A methionine sits at the very start of our target chain, offering a binder both a flexible, greasy side chain and exposed backbone for hydrogen bonds. Beside it, strands and loops make up the rest of the site. The protein is 3-aminobutyryl-CoA ammonia lyase from Micrococcales, or possibly one domain of it, and our binder is a nanobody. Every structure and every shift in binding here comes from computation, with nothing measured.

Here is the target: MERVLLVRVPASAAHYGGGLVDGAFVLRLFGDALTFVSCRDDGDEGLLASYVDVQFSEPVSPGDFLAIACGEESRTRLSRTYSLVATRQGRLRKGQARASAAEARMEVGPAIATATARVVVPVAAVREAESRAPRS

And here is the starting nanobody: QVQLVESGGGLVQAGGSLRLSCAASGSISRVLIMGWYRQAPGKQRDFLAVIYSDGSAQYADSVKGRFTISRDNAKNTAYLQMNSLKVEDTAVYYCAALIFTDGVSRYWGQGTQVTVSS

This is the structural model for those sequences.
């Protein structure tokens, strides 16, 4: 499992009266991480087929920095199963309405969300990768 | 069943050091992330550190520079080296792990007491 994305949570992600970010935003980041790993390892964006399990364990606020980690747990020829973990990397100090150079508190926290995802790799992408694999 | 067992807690003088260990055992496909937390009397449980299976680590600001997390992937074990201990570090220390079996689940150890005397 490796950290594959570092993301700043935008103000536009705010929900629940503007102080919190809903789980749908974190799931979008998981999708972006899956796409990156699929492009790198399979040469294709892949198709997210399902989440097996999703847990949201800590609140997220606008201005948080999140790291998304992804690891492949199993595969078939046409599918991959991934574990996903989001962690907070830091947040900006809030309290000034016009601070253009806000003080940063790089407060690393525990895992805020986890998921298991299944991605399907199109047959054409698998055939192309197999044609490029070295023969042993 | 997956179990986490902490060890290495005890009494130490301020300025001293301790090394905590946490071993994960049972039916484990892969240990994804291991971490340490602590809880002082009357306080909420605080995050201290996590380590990913690639060996990269993250720390809470309160312990940066004093605590070091490491792991041995072959033994499914994490370590917390605690240096320059302060009376404020007195707490029960808990190991946690995110483990893949048939999905991602979080497991907690029973906790180990660390007491720092002046």
């Amino acid at each position: 499992m490796e950290r594959v994305l570092l993301v700043r949570v935008p103000a536009s992600a705010a929900h629940y009266g503007g102080g919190l970010v809903d789980g749908a935003f974190v799931l979008r980041l998981f999708g972006d991480a899956l796409t990156f790993v699929s492009c790198r390892d399979d040469g294709d964006e892949g198709l997210l087929a399902s989440y097996v399990d999703v847990q949201f364990s800590e609140p997220v606020s606008p201005g948080d920095f999140l790291a998304i980690a992804c690891g492949e747990e199993s595969r078939t020829r046409l599918s991959r199963t991934y574990s996903l973990v989001a962690t907070r990397q830091g947040r900006l100090r809030k309290g000034q309405a016009r601070a253009s150079a806000a003080e940063a508190r790089m407060e690393v926290g525990p895992a805020i969300a986890t998921a298991t995802a299944r991605v399907v790799v199109p047959v054409a992408a698998v055939r192309e990768a197999e044609s490029r694999a070295p023969r042993s | 069943q997956v179990q986490l067992v902490e060890s290495g807690g005890g009494l130490v003088q301020a300025g001293g050091s301790l090394r905590l260990s946490c071993a994960a055992s049972g039916s484990i496909s892969r240990v994804l992330i291991m971490g340490w937390y602590r809880q002082a009397p009357g306080k909420q449980r605080d995050f201290l550190a996590v380590i990913y299976s690639d060996g990269s680590a993250q720390y809470a600001d309160s312990v940066k520079g004093r605590f070091t997390i490491s792991r041995d992937n072959a033994k499914n074990t994490a370590y917390l080296q605690m240096n320059s201990l302060k009376v404020e570090d007195t707490a029960v220390y808990y190991c946690a792990a995110l483990i893949f079996t048939d999905g991602v689940s979080r497991y907690w150890g029973q906790g180990t007491q660390v007491t720092v005397s002046s």

Numbering runs straight along each chain, with no antibody scheme. At the outset, the nanobody's Leu32 and Ile33 in CDR1 rest on the target's Met1, CDR3 lies across the strands, and framework residues Tyr37 and Phe47 meet the target's loop from Val108 to Pro110. Swaps are always in the nanobody, and each variant is built on and compared with the current lead.

We begin with Asp54Asn in CDR2, which comes out behind in the prediction. The aspartate only grazes the target's Met1 and Glu2, and with asparagine the complex has no reliable placement. Removing a negative charge near a glutamate looks harmless, so the contacts leave this unexplained. We keep the starting design.

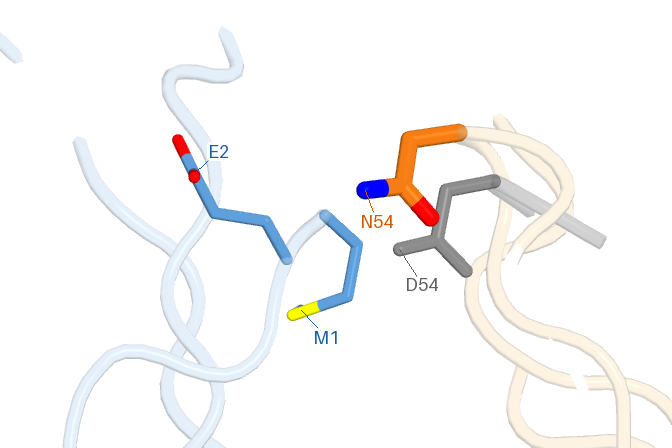
Asp54Asn beside the target's Met1 and Glu2, with the old side chain in gray, the new one in orange and target residues in blue. Here and below, any dashes link polar atoms that lie close in one sampled model; the description keeps to bonds found in a majority of the models.

Next come Arg30Ser, Ser53Asn, Ser105Arg and Arg106Trp, and together they come out ahead in the prediction. In CDR3, position 105 goes from no lasting contact to a salt bridge with the target's Asp53 and packing against its Gln55. Arg106 only skims the target's Ser57 and Ala111, whereas tryptophan lays its broad ring on Pro110 and Ala111, a natural nonpolar match.

Position 30 trades a salt bridge with the target's Glu73 for a hydrogen bond, and position 53 keeps its hydrogen bond to the target's Met1 backbone. The framework's Tyr37 gains a hold on the target's Val108 and Gly109, while some contacts with its Arg3, Ala69 and Val85 lapse. We can't divide the credit, and all four swaps enter the current lead.

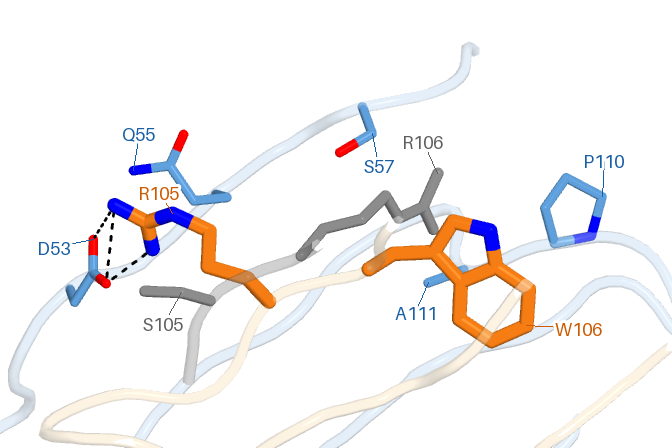
Arg106Trp and Ser105Arg with the target's Asp53, Gln55, Ser57, Pro110 and Ala111.

Combine Leu32Val, Ile33Phe, Asp54Glu and Arg105Met, and the prediction puts the variant far behind, with no dependable pose. Valine shortens a side chain that rests on the target's Met1 and Glu73, and methionine cannot keep the salt bridge to its Asp53. Either could matter, as could the added bulk at 33 and 54, which previously make little or no contact.

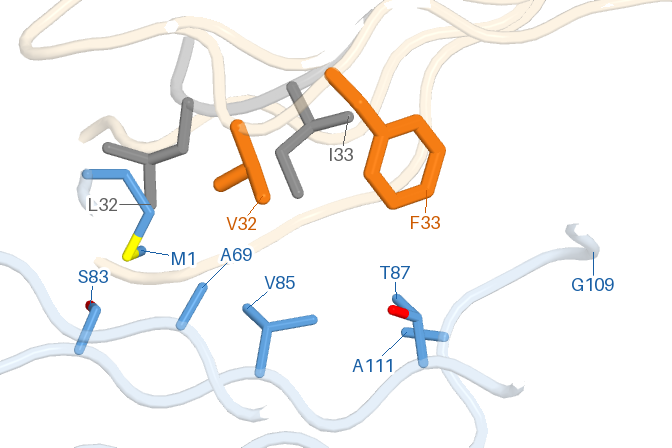
Leu32Val and Ile33Phe among target residues including Met1, Ser83 and Val85.

Tyr52His, Phe100Asp, Gly103Leu and Val104Thr land far behind in the prediction, again without a trustworthy complex. The nanobody's Phe100 packs against the target's Glu73, so aspartate there may bring like charges together. Its Val104 nestles against the target's Ser83 and Ala115, with backbone hydrogen bonds to Thr114 and Thr116, and threonine makes that side chain more polar. Positions 52 and 103 have only glancing contacts beforehand. No single swap can be blamed.

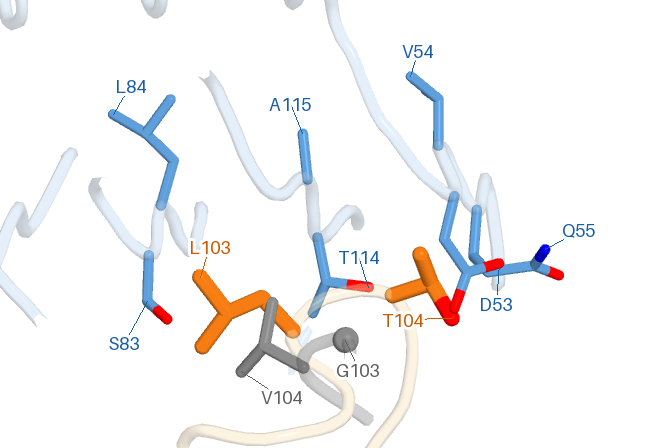
Val104Thr and Gly103Leu, laid onto the earlier design's pose, near the target's Asp53, Ser83, Thr114 and Ala115.

With Leu32Tyr, Tyr52Asn and Val104Pro, the predicted result is far behind the current lead, and the pose is uncertain. Proline has no backbone NH and restricts the chain, which could upset the pairing of position 104 with the target's strand. The larger ring by the target's Met1 and the lost ring at 52 are also suspects.

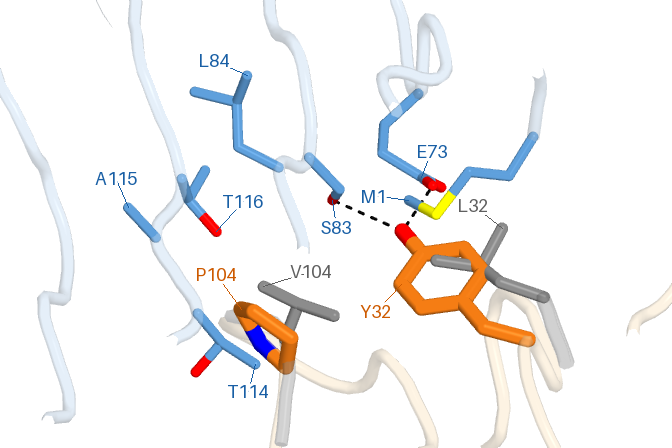
Val104Pro and Leu32Tyr with target residues including Met1, Glu73, Ser83 and Thr116.

Leu32Ile, on its own, comes out far behind in the prediction. Leucine packs on the target's Met1 and Glu73, while its isomer yields no convincing pose. Size and greasiness are unchanged, so we can infer that shape matters: branching right beside the backbone may fit poorly or disturb CDR1.

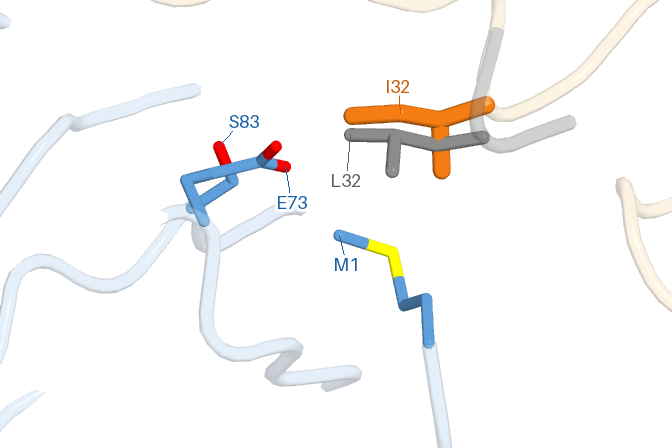
Leu32Ile next to the target's Met1, Glu73 and Ser83.

Staying in CDR1, Ser30Val falls far behind in the prediction. Serine donates a hydrogen bond to the target's Glu73, but valine has no side-chain donor and scarcely reaches it. The nanobody's Arg105 also slips off the target's Gln55, though Leu98 picks up the target's Met1. The glutamate seems to want a polar partner, which both serine and the original arginine supply.

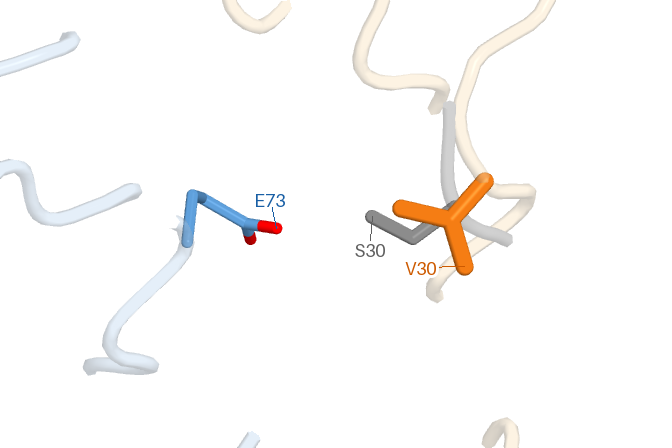
Ser30Val facing the target's Glu73.

What about returning to arginine with Trp106Arg? It comes out behind in the prediction. The arginine forms a salt bridge with the target's Glu58 and a hydrogen bond to its Ala111 backbone, but gives up the packing on Pro110. The nanobody's Tyr37 and Val50 also lose contacts with the target's Val108 and Gly109. Exposed polar bonds compete with water, and these apparently don't repay the lost nonpolar cover.

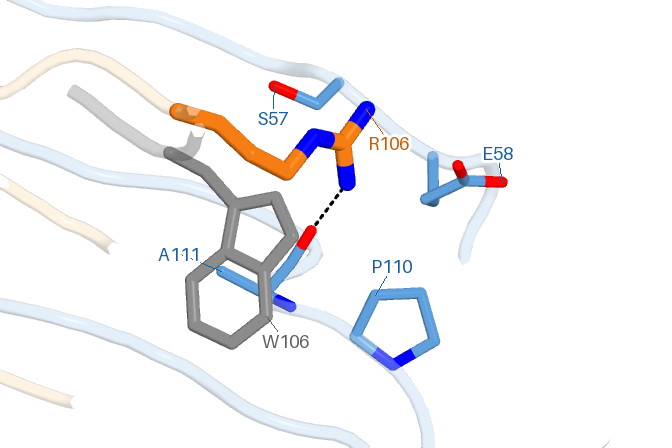
Trp106Arg with the target's Ser57, Glu58, Pro110 and Ala111.

The prediction places Gly103Ser, in CDR3, ahead. Glycine merely brushes the target's Asp53 and Thr116, whereas serine packs against that aspartate and hydrogen bonds to it. A small side chain plausibly fills a gap and steadies the loop. The gain comes even though Tyr37 loses its hydrogen bond to the target's Val108, and Val104 its bond to the target's Thr114. Ser103 joins the current lead.

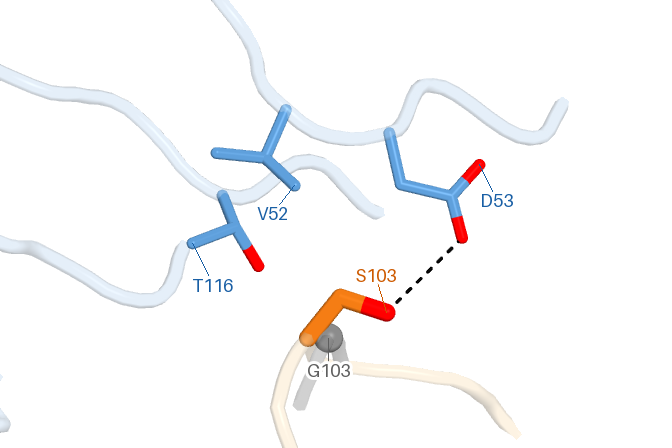
Gly103Ser beside the target's Val52, Asp53 and Thr116.

Now take Leu32Pro, Ile33Leu and Asp54Asn, a trio that comes out ahead in the prediction. Proline keeps the packing on the target's Met1 and may stiffen CDR1, while position 33 goes from grazing the target's Val85 to no steady contact. Asn54 hydrogen bonds to the target's Met1 backbone, where aspartate has no lasting partner. The nanobody's Tyr52 and Gln58 settle onto the target's Met1 and Arg3 respectively, and Tyr37 regains its bond to the target's Val108.

Remember that Asp54Asn alone falls behind on the starting design. Either its effect depends on its surroundings or the other swaps carry it. All three go into the current lead.

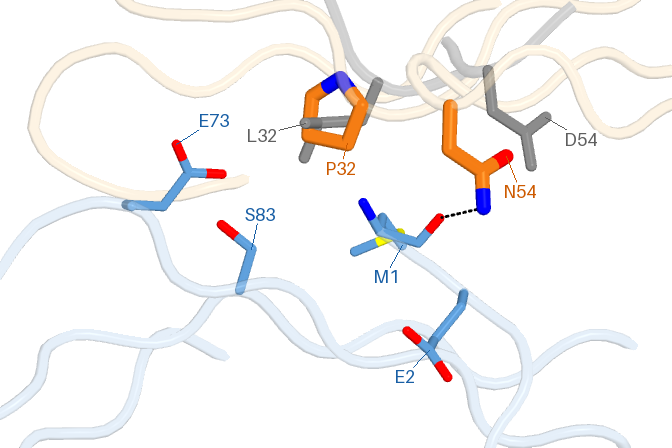
Leu32Pro and Asp54Asn with the target's Met1, Glu2, Glu73 and Ser83.

Ser103Pro comes out about level in the prediction. Proline loses the hydrogen bond to the target's Asp53 but still packs against it. Elsewhere, the nanobody's Asp102 gains a salt bridge with the target's Arg118 and new packing appears on its Thr81 and Thr114, while contact with its Gln55 lapses. So the serine's hydrogen bond looks replaceable, and compact packing may be what counts. Serine stays.

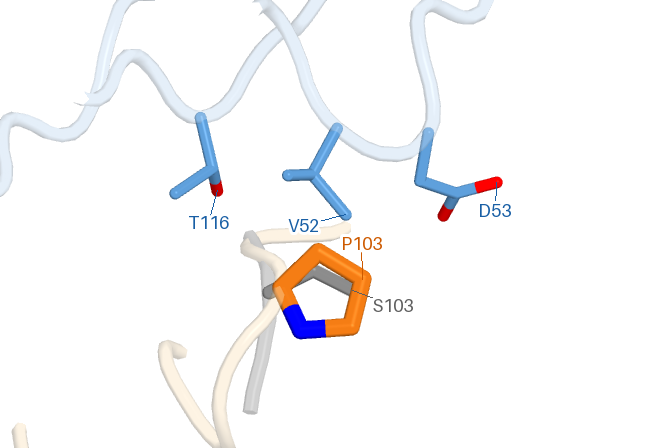
Ser103Pro beside the target's Val52, Asp53 and Thr116.

For Tyr52Trp, Asn53Tyr, Phe100Glu and Ser103Thr, the prediction is far behind, with no settled pose. Larger rings arrive where CDR2 meets the target's Met1 and Arg3, an acid replaces the phenylalanine against its Glu73, and a branched side chain faces its Asp53. Crowding and repulsion are both plausible, but we can't separate them.

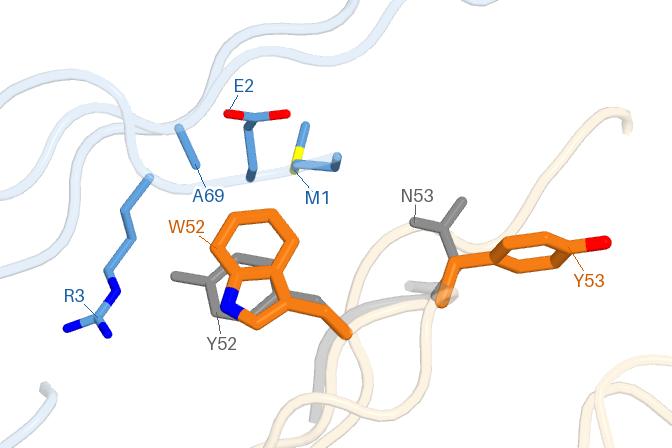
Tyr52Trp and Asn53Tyr, laid onto the earlier design's pose, with the target's Met1, Glu2, Arg3 and Ala69.

Ser30Glu, Asn54Tyr and Arg105Ser together finish far behind in the prediction, and the nanobody can't be placed with confidence. Each alters a polar contact: an acid replaces the donor to the target's Glu73, a bulky ring replaces the amide at its Met1 backbone, and serine cannot form the salt bridge to its Asp53. Any of these might contribute.

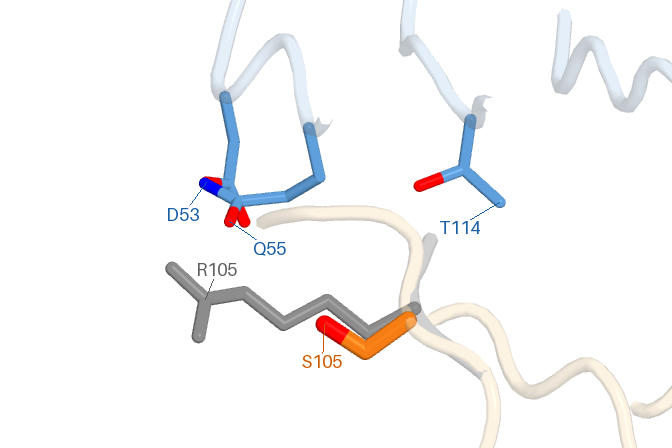
Arg105Ser, laid onto the earlier design's pose, near the target's Asp53, Gln55 and Thr114.

Swap in Pro32Leu, Val50Asp, Asn53His and Arg105Pro, and the variant comes out far behind in the prediction, lacking a credible pose. Val50 packs on the target's Val108, an unwelcoming neighbour for a charge, and proline removes the arginine that pairs with the target's Asp53. The other two swaps alter contacts with its Met1, though leucine at 32 works in earlier leads.

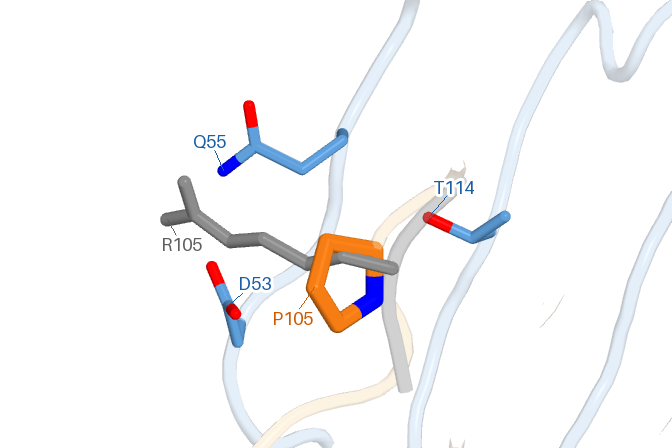
Arg105Pro, laid onto the earlier design's pose, near the target's Asp53, Gln55 and Thr114.

The set of Asn54Val, Ser103His, Val104Tyr and Trp106Val ends up far behind in the prediction, with no reliable arrangement. Valine at 54 lacks the amide that binds the target's Met1 backbone. In CDR3, rings replace small side chains by the target's Asp53 and Ser83, while the ring over its Pro110 disappears. Bulk may simply be in the wrong places.

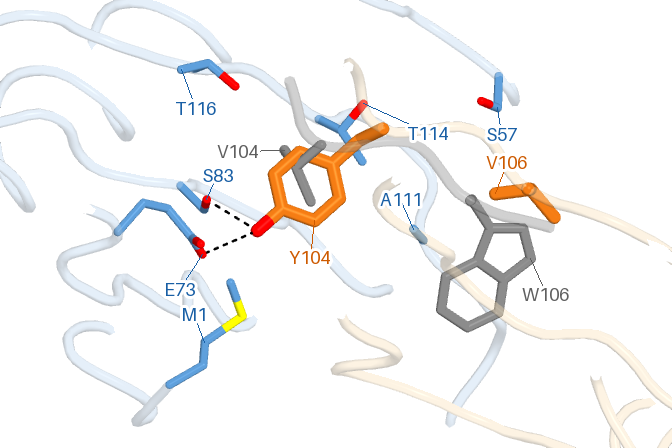
Val104Tyr and Trp106Val with target residues including Ser83, Ala111, Thr114 and Thr116.

Tyr52Trp, Leu98Val and Val104Leu come out far behind in the prediction. Here we do have a pose. Trp52 spreads across the target's Met1, Ala69, Val85 and Thr87 but leaves Arg3. Position 98 moves off the target's Met1 and Val85 onto Thr114, and Leu104 exchanges the target's Ala115 for Thr114. Meanwhile Tyr37 loses its hydrogen bonds to the target's loop. The nanobody appears to sit differently, and the tryptophan's wider reach doesn't rescue it.

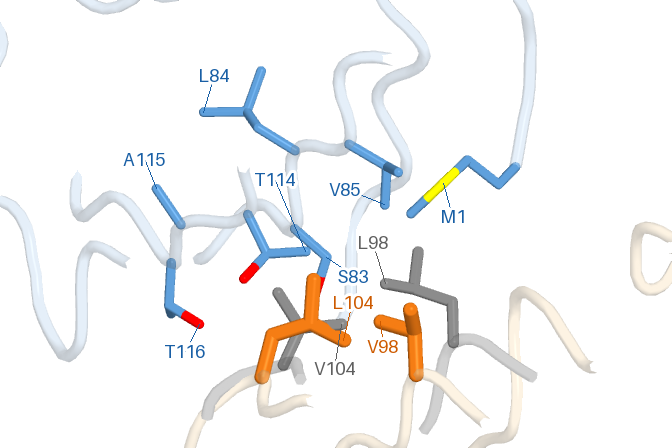
Val104Leu and Leu98Val with target residues including Met1, Val85, Thr114 and Ala115.

Taken alone, Val104Met trails far behind in the prediction. Like leucine, methionine packs on the target's Ser83 and Thr114 and no longer on Ala115. Its backbone hydrogen bond moves from the target's Thr116 to Thr114, and Tyr37 loses touch with the target's Pro110. Valine is short and favours a strand conformation, so a longer side chain probably seats CDR3 less well.

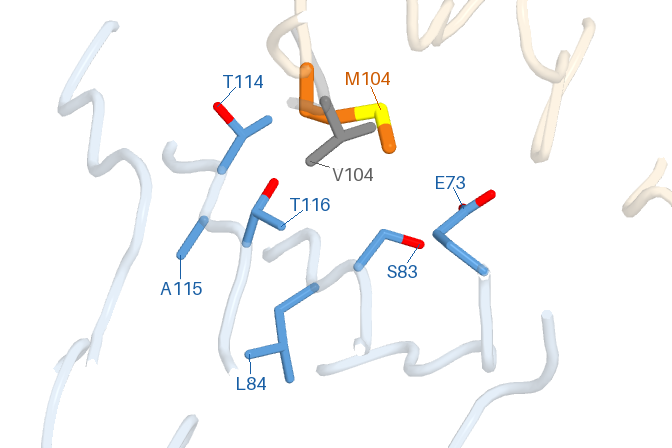
Val104Met among target residues including Ser83, Thr114, Ala115 and Thr116.

Trp106Ile comes out behind in the prediction. Isoleucine keeps contact with the target's Ala111 but not Pro110, and Tyr37 loses its packing on the target's Gly109 and its hydrogen bonds to that loop. Arginine at 106 shows a similar pattern, which suggests that the broad ring both covers the proline and supports the neighbouring framework contact. Tryptophan stays.

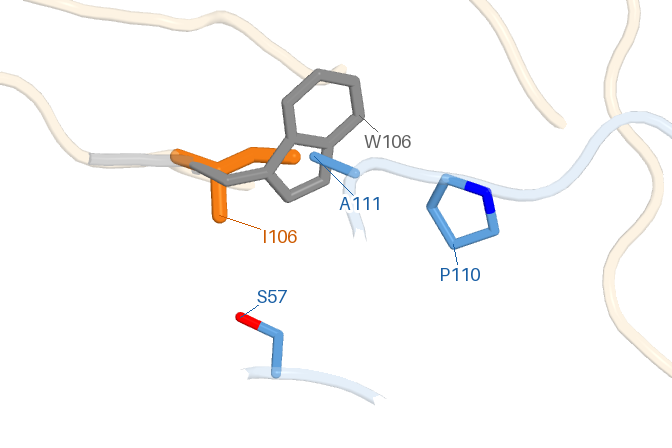
Trp106Ile with the target's Ser57, Pro110 and Ala111.

The best design overall therefore carries Arg30Ser, Leu32Pro, Ile33Leu, Ser53Asn, Asp54Asn, Gly103Ser, Ser105Arg and Arg106Trp. It comes out far ahead of the start in the prediction, with a confidently modelled interface.

Its sequence is: QVQLVESGGGLVQAGGSLRLSCAASGSISSVPLMGWYRQAPGKQRDFLAVIYNNGSAQYADSVKGRFTISRDNAKNTAYLQMNSLKVEDTAVYYCAALIFTDSVRWYWGQGTQVTVSS

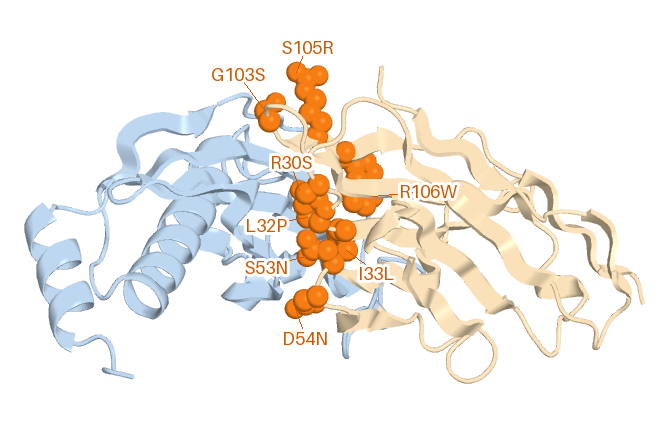
The whole final complex, with the target in pale blue, the binder in pale orange and side chains that differ from the start as orange spheres.

So what does this target want? Around its Met1, the predictions favor nonpolar packing from the nanobody's Pro32, Tyr52 and Leu98, with Asn53 and Asn54 bonding to the backbone, though support for these comes from grouped swaps. They favor a hydrogen bond donor at 30 for the target's Glu73, with Phe100 alongside. For the target's Asp53, they favor a compact serine or proline at 103 and, less certainly, arginine at 105. Against the strands they favor valine at 104, and over the target's Pro110 and Ala111, tryptophan at 106, while Tyr37, Phe47 and Val50 hold the rest of that loop.

The clearest things to avoid, going by the predictions, are valine at 30, isoleucine at 32, a long side chain at 104, and trading the ring at 106 for a charge or a smaller hydrophobe. Acids facing the target's Glu73 or Val108 also look unpromising, although they appear only alongside other swaps.